Substitutions in a nanobody against a bacterial polymerase beta nucleotidyltransferase domain protein

Target: MFLTKEKVQILNAVFARISKDDCIVFLFGSHATGETVRGSDVDIGILSRSAISAKDFVEIEEDVNNNTAGLKKIDLVDFSTVSKKIRQEALKEIKIWHEGKNCRGLLRNLKRA

Starting nanobody (VHH): QVQLVESGGGSVQAGGSLRLSCVASGDTDRPYTVGWFRQAPGKEREGVAALYLVSGRTYYADSVKGRFTVSLDNAKNTVYLQMNSLKPEDTALYYCAASEEDDDDFFDNTDDLYWGQGTQVTVSA

The two are predicted to dock like this:
């Protein structure tokens, strides 16, 4: 199957407010590791070269959760603002959905910081 | 890896229609762009149609706008090219292609695309 409707809806919501060239979007948590339980939230990380305004972040989160047909919640996390402990644990195993062309090395630098 | 297999080519008289199919297999969730190219004998390969899977936007070469339509049946892993009002200058080997990138340069940056083997379309006067 090509991109799923859920993945397309999530990516579309992000790209409506953040240039796709300037961001990385990835799956993390139990859905990235394959250790899902029924009703597990889907954890989506965003890392942008430019700061994401609180308004933009709320709008992405609303679009993602209002427009998906799933019974599970989508947890959206801005990885430019998480603590180092959370970042190091979450980034151990991820599935990259999108890496913008201006973002080379951005994720690797975040892991080191 | 993504494998692409085209079908639906053939011979048709000018004014006729054909529908090309491209069945994808393997890692079919990796492409962000799919589309069609064509190459006439003695000419360079050219972009025909592209479908950007996230935005849903389509792009067509000027020579085929209004006559060709690209579409997707995701349940069947299949990309279609509906070709109407065919002209002799549409005669070419038609290739399905896919990109893992969501860049606006699908027709221009062909080195990193997955390619099918091609299906021949011949339009007689």
């Amino acid at each position: 199957m090509f991109l799923t409707k859920e993945k397309v809806q999530i990516l579309n919501a992000v790209f409506a407010r953040i240039s796709k060239d300037d961001c990385i979007v990835f799956l993390f948590g139990s859905h990235a590791t394959g250790e899902t339980v029924r009703g597990s939230d889907v954890d989506i990380g965003i890392l942008s070269r430019s700061a994401i305004s609180a308004k933009d972040f709320v709008e992405i989160e609303e679009d993602v959760n209002n427009n998906t047909a799933g019974l599970k919640k989508i947890d959206l996390v801005d990885f430019s603002t998480v603590s180092k402990k959370i970042r190091q644990e979450a980034l151990k195993e991820i599935k990259i959905w999108h890496e913008g062309k201006n973002c080379r090395g951005l994720l690797r630098n975040l892991k080191r910081a | 890896q993504v494998q692409l297999v085209e079908s639906g080519g053939g011979s048709v008289q000018a004014g006729g229609s054909l529908r090309l199919s491209c069945v994808a297999s393997g890692d079919t969730d990796r492409p962000y762009t799919v589309g069609w190219f064509r190459q006439a004998p003695g000419k360079e390969r050219e972009g025909v149609a592209a479908l950007y899977l996230v935005s849903g936007r389509t792009y067509y070469a000027d020579s085929v706008k209004g006559r060709f339509t690209v579409s997707l049946d995701n349940a069947k892993n299949t990309v279609y090219l509906q070709m109407n009002s065919l002209k002799p200058e549409d005669t070419a080997l038609y290739y399905c292609a896919a990109s893992e990138e969501d860049d606006d340069d699908f027709f221009d940056n062909t080195d990193d695309l997955y390619w099918g083997q091609g299906t021949q379309v011949t339009v007689s006067a």

The site centres on the target's N-terminal Met1, Phe2 and Leu3 and a helix bearing Leu11, Asn12 and Phe15. The binder's CDR1, CDR2 and framework surround Phe2, while its acidic CDR3 meets target Lys20. Numbering is sequential along each chain, not by an antibody scheme. All structures and outcomes here are computed predictions, untested by experiment. Each mutant is compared with its parent, the best design so far.

Tyr32→Glu + Val54→Ile alters CDR1 and CDR2. Binder Tyr32 lies against target Leu3 and Leu11 and hydrogen-bonds to the Trp97 backbone, while Val54 touches Leu11, Asn12 and Phe15. The modelled interface deteriorates sharply, and the binder cannot be placed reliably. A carboxylate probably suits the leucines poorly, though isoleucine may share the blame.

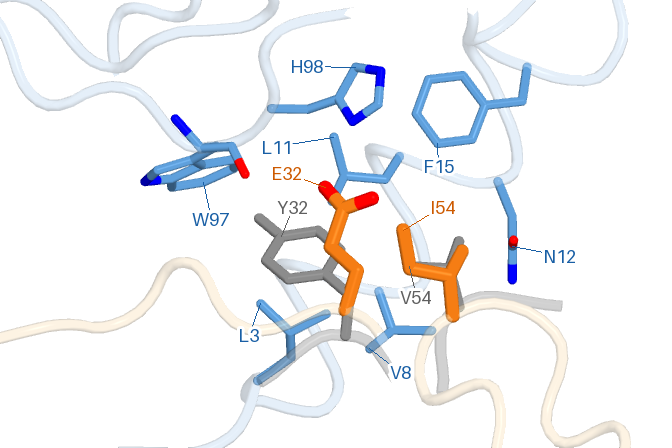
Tyr32→Glu + Val54→Ile near target Leu3, Leu11, Phe15 and Trp97, with old side chains gray, new ones orange and target residues blue. These views use one predicted model apiece and draw its polar contacts as dashes; the discussion ignores those that don't recur across predictions.

Val54→Ile + Asp102→Tyr pairs the same helix contact with CDR3's Asp102, which forms a salt bridge to target Lys20 and bonds to it through the backbone. The modelled interaction gets much weaker, again without a dependable pose. Crowding at the helix or the missing charge could be responsible.

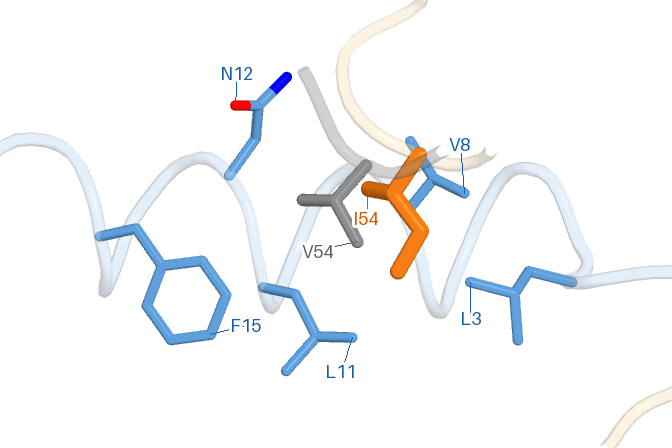
Val54→Ile laid onto the parent's pose, near target Leu11, Asn12 and Phe15.

Thr33→Val + Asp111→Glu changes a CDR1 and a CDR3 residue, neither in steady contact with the target. The modelled interface improves, and this mutant becomes the parent. The new residues stay off the target too, but neighbouring Tyr32 gains a hydrogen bond to target Lys7. The effect may be indirect, through loop shape, and cannot be assigned to either substitution.

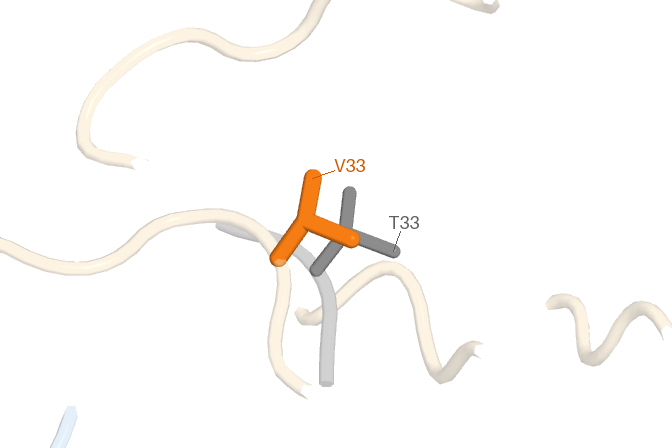
Thr33→Val, with no target residue close enough to be drawn.

Glu101→Arg reverses a CDR3 charge that has no lasting target partner. The modelled interaction gets stronger, and the substitution is carried forward. Arginine makes no steady contact either, so contacts do not explain the gain. A less acidic loop may sit more comfortably near target Glu99.

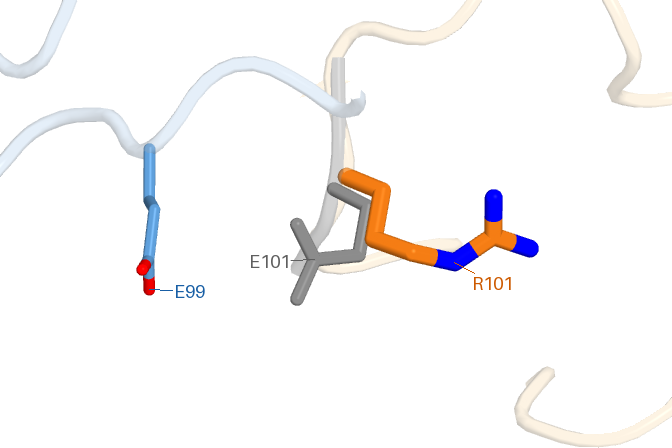
Glu101→Arg near target Glu99.

Tyr32→Trp + Leu53→Phe enlarges two binder residues that share target Leu3, with Leu53 also touching Phe2. The modelled interface deteriorates badly. Phe53 keeps both partners, but Trp32 lies against target Lys7, Leu11 and Trp97, giving up Leu3 and the tyrosine's hydrogen bonds. Binder Val54 also loses target Asn12, suggesting that the added bulk shifts the loops.

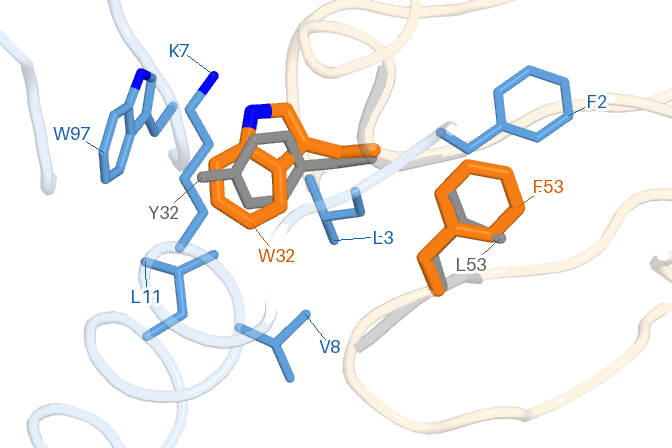
Tyr32→Trp + Leu53→Phe near target Phe2, Leu3, Lys7, Leu11 and Trp97, with the parent laid onto the new pose.

Asp102→Tyr, now alone, replaces an aspartate paired with target Lys20. A much weaker modelled interaction results. Tyrosine keeps the backbone bond and its contact with Lys20 and adds target Phe15, but cannot form the salt bridge. The extra packing apparently does not pay for the lost ion pair.

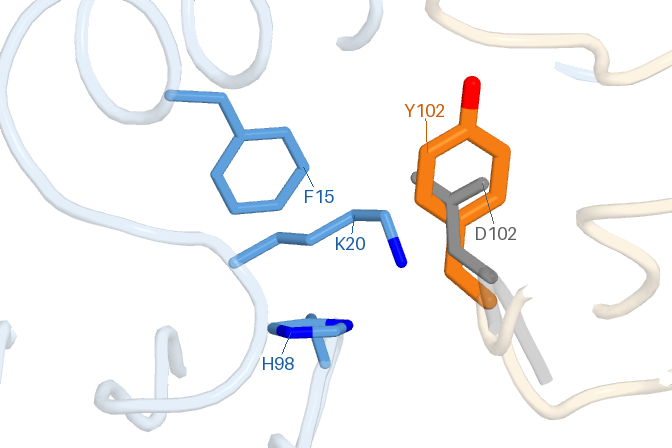
Asp102→Tyr near target Phe15, Lys20 and His98.

Val34→Ile + Asp102→Leu changes a CDR1 contact with target Phe2 along with the same Lys20 partner. The modelled interface deteriorates markedly. Ile34 still touches Phe2, whereas Leu102 leaves Lys20 for target Phe15 and His98, and binder Val54 loses its packing against Asn12 and Phe15. The broken link to Lys20 is a plausible cause, though not isolated here.

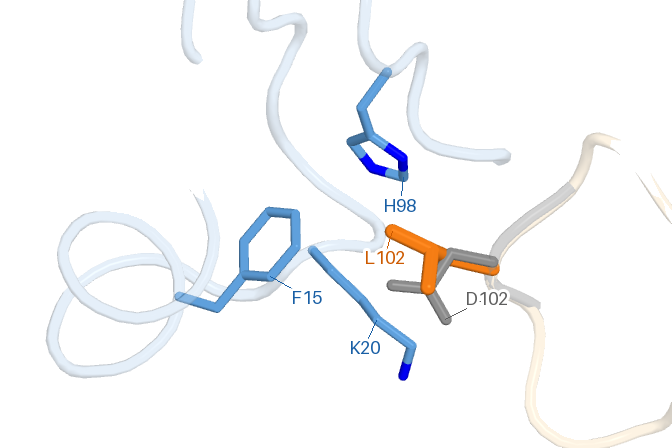
Asp102→Leu near target Phe15, Lys20 and His98.

Tyr32→Asp + Asp102→Glu replaces the ring on target Leu3 and Leu11 and lengthens the acid facing Lys20. The modelled interaction gets far weaker, leaving the binder's position uncertain. As with glutamate, an acid at 32 probably covers the leucines poorly, but the longer residue at 102 may also matter.

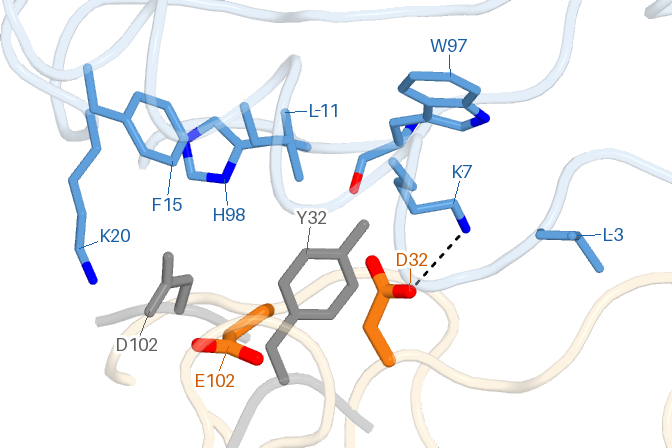
Tyr32→Asp + Asp102→Glu near target Leu3, Lys7, Leu11, Lys20 and Trp97.

Val54→Leu + Asp102→Glu lengthens the binder's contacts with the target helix and with Lys20. The modelled interface deteriorates substantially. Leu54 reaches target Leu3 and Val8 and keeps Leu11, Phe15 and its backbone bond to Asn12. Glu102 touches Lys20 without a salt bridge, and binder Asp104 loses its own bridge to that lysine. Charge alone seems insufficient at 102, and reach probably counts, although Leu54 could also be shifting the fit.

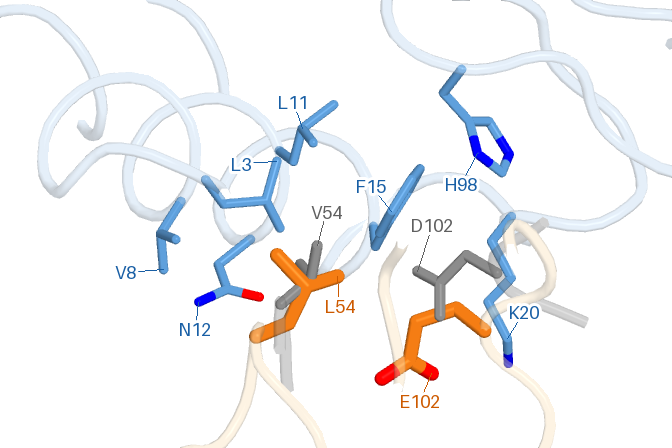
Val54→Leu + Asp102→Glu near target Leu3, Val8, Leu11, Phe15 and Lys20.

Arg57→Lys + Asp103→Tyr changes a CDR2 residue with no steady contact and a CDR3 acid that starts out close to target Asp21. The modelled interaction gets stronger, making this the new parent. Tyr103 hydrogen-bonds to the backbone of target Glu99 and rests against Gly100 and Lys101. Lys57 stays clear of the target, and binder Val34 slips off Phe2. Trading a like-charge approach for new contacts could explain the gain, but the two substitutions are not separated.

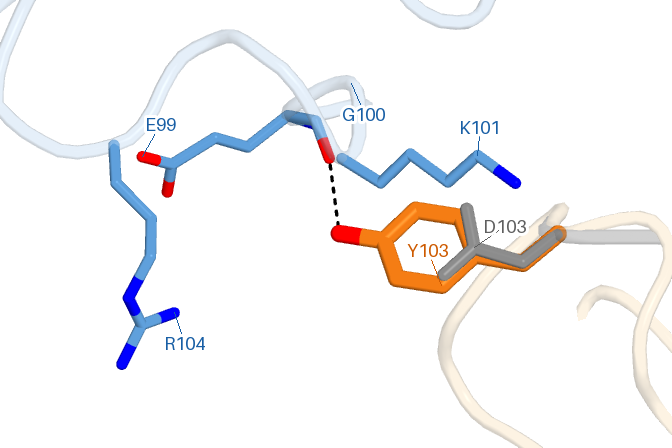
Asp103→Tyr near target Glu99, Gly100 and Lys101.

Leu53→Gly removes the CDR2 side chain that lies against target Phe2 and Leu3. The modelled interface deteriorates severely, and no trustworthy pose emerges. Glycine probably leaves a gap in the hydrophobic cluster and may loosen the loop as well.

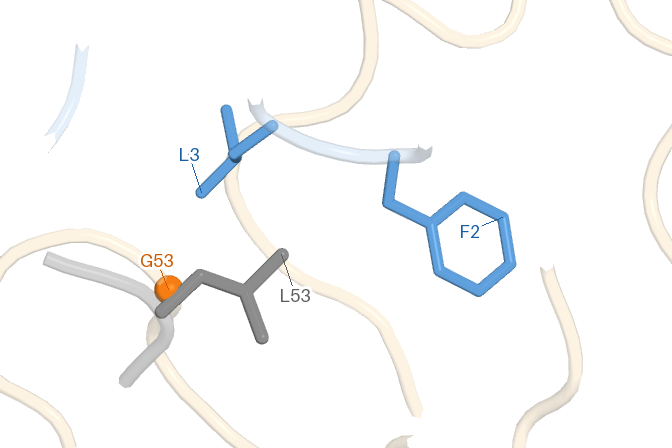
Leu53→Gly near target Phe2 and Leu3.

Pro31→Val + Tyr103→Arg replaces a CDR1 proline that only grazes target Leu3 and the tyrosine on the Glu99 to Lys101 stretch. The modelled interaction gets considerably weaker. Val31 reaches target Phe2, but Arg103 keeps only Lys101, a like charge. Binder Leu53 loses Leu3, Val79 loses Phe2, and Asp102 loses its backbone bond to Lys20. Either the missing tyrosine or a rearranged CDR1 could be the cause.

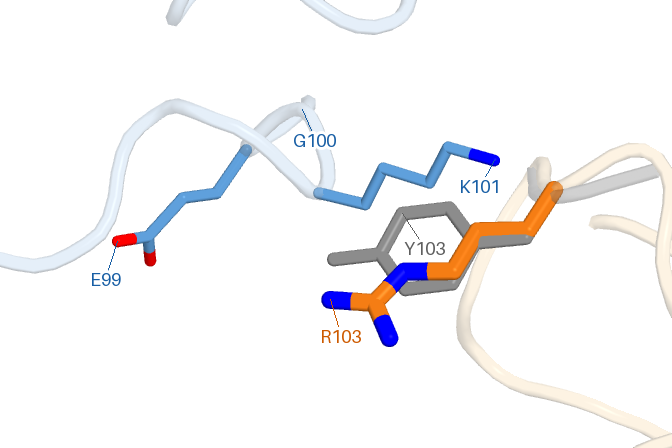
Tyr103→Arg near target Glu99, Gly100 and Lys101.

Thr28→Asp + Val54→Asn changes a CDR1 residue hydrogen-bonded to the target's Met1 backbone and the valine on the helix. The modelled interface deteriorates steeply, with no well-defined placement of the binder. A polar amide is probably a poor match for target Leu11 and Phe15, and aspartate may not reproduce the threonine's bond.

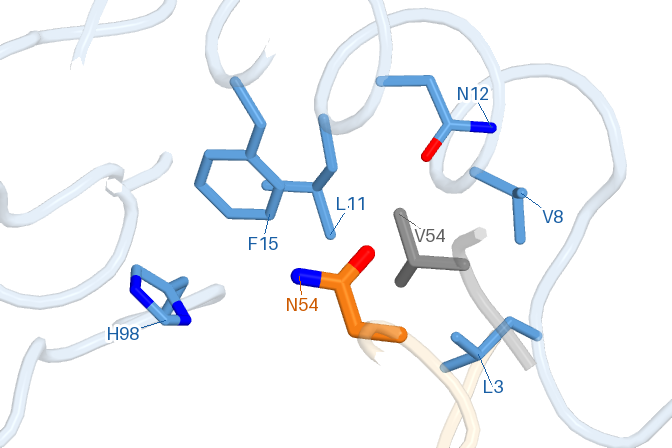
Val54→Asn near target Leu11, Asn12 and Phe15.

Tyr32→Phe removes just the hydroxyl from a residue that covers target Leu3 and Leu11 and hydrogen-bonds to Lys7 and the Trp97 backbone. The modelled interaction is essentially unchanged, and the parent keeps its tyrosine. Phenylalanine retains both leucine contacts and loses both bonds, which suggests that the ring does most of the work.

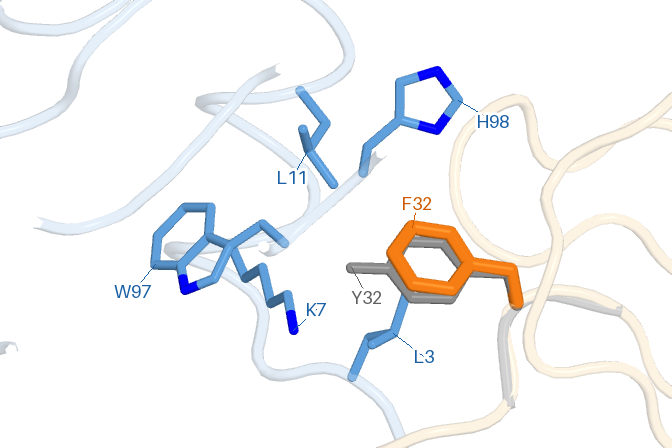
Tyr32→Phe near target Leu3, Lys7, Leu11 and Trp97.

Asp29→Leu + Asp104→Tyr replaces a CDR1 residue bonded backbone to backbone with target Met1 and the second CDR3 acid bridging to Lys20. The modelled interaction gets much weaker, and the pose becomes unreliable. Tyrosine cannot supply the salt bridge. Leucine could in principle keep a backbone bond, but may change the loop's shape.

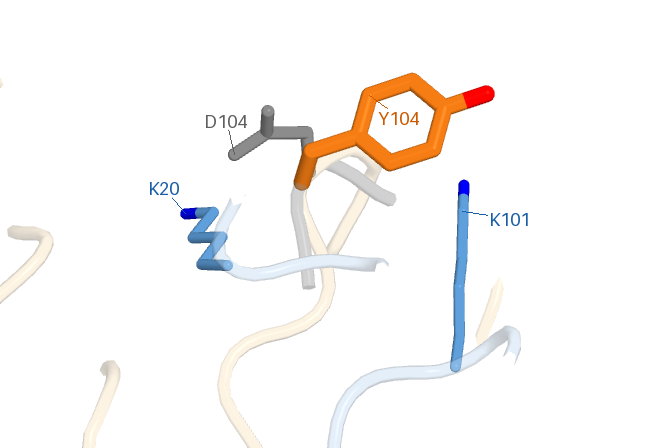
Asp104→Tyr laid onto the parent's pose, near target Lys20 and Lys101.

Leu53→Val + Tyr103→Gln shrinks the binder's contacts with target Phe2 and Leu3 and with Glu99 to Lys101. The modelled interface deteriorates heavily, without a settled binding position. Valine may be too short to fill the leucine's space, and glutamine lacks the ring's flat surface, so either could contribute.

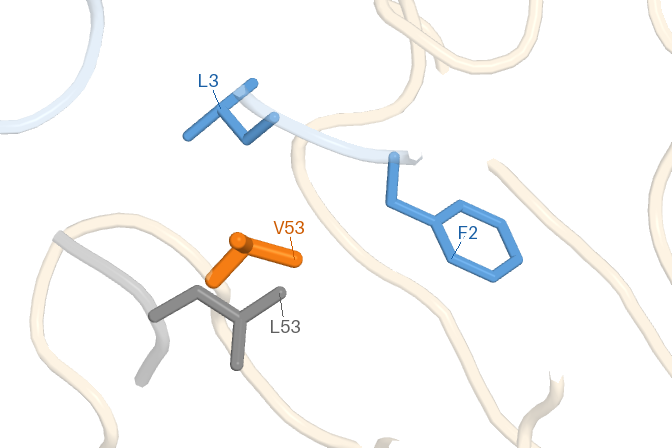
Leu53→Val near target Phe2 and Leu3.

Leu53→Glu + Asp102→Arg changes the leucine on target Phe2 and Leu3 and the aspartate paired with Lys20. The modelled interaction gets far weaker, and the binder cannot be located with any certainty. In the parent's pose, these residues would put an acid against nonpolar side chains and a positive charge beside a lysine, both probably unfavorable.

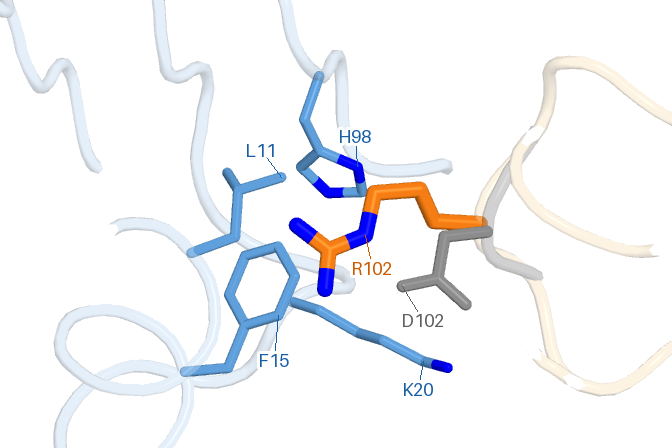
Asp102→Arg laid onto the parent's pose, near target Phe15, Lys20 and His98.

The best design overall carries Thr33→Val + Arg57→Lys + Glu101→Arg + Asp103→Tyr + Asp111→Glu. Its modelled interaction is far stronger than that of the starting nanobody, and its interface is predicted with confidence.

Final design: QVQLVESGGGSVQAGGSLRLSCVASGDTDRPYVVGWFRQAPGKEREGVAALYLVSGKTYYADSVKGRFTVSLDNAKNTVYLQMNSLKPEDTALYYCAASERDYDDFFDNTEDLYWGQGTQVTVSA

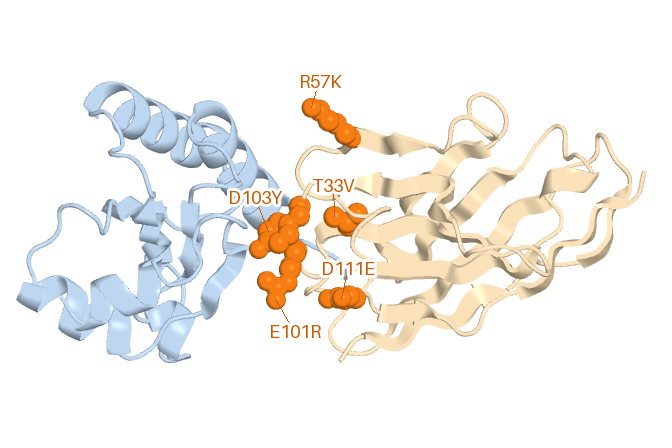
The whole final complex, with the target pale blue, the binder pale orange and side chains that differ from the start as orange spheres.

The predictions favor a binder that encloses the target's N-terminus in nonpolar side chains. Binder Leu53 covers Phe2 and Leu3, framework Ala24, Leu72, Asn74 and Val79 surround Phe2, and Thr28, Asp29 and Asn77 hydrogen-bond to the Met1 backbone. Position 32 suits tyrosine or phenylalanine against Leu3 and Leu11, and position 54 is best left as a compact valine on the helix. In CDR3, the predictions favor aspartates at 102 and 104 for target Lys20, tyrosine at 103 for Glu99 to Lys101, and arginine over glutamate at 101.

They argue against removing the side chain at 53 or trading the aspartate at 102 for an aromatic ring. Acids or extra bulk at 32 and 53, and larger or polar residues at 54, also look worth avoiding, though that evidence comes only from paired substitutions.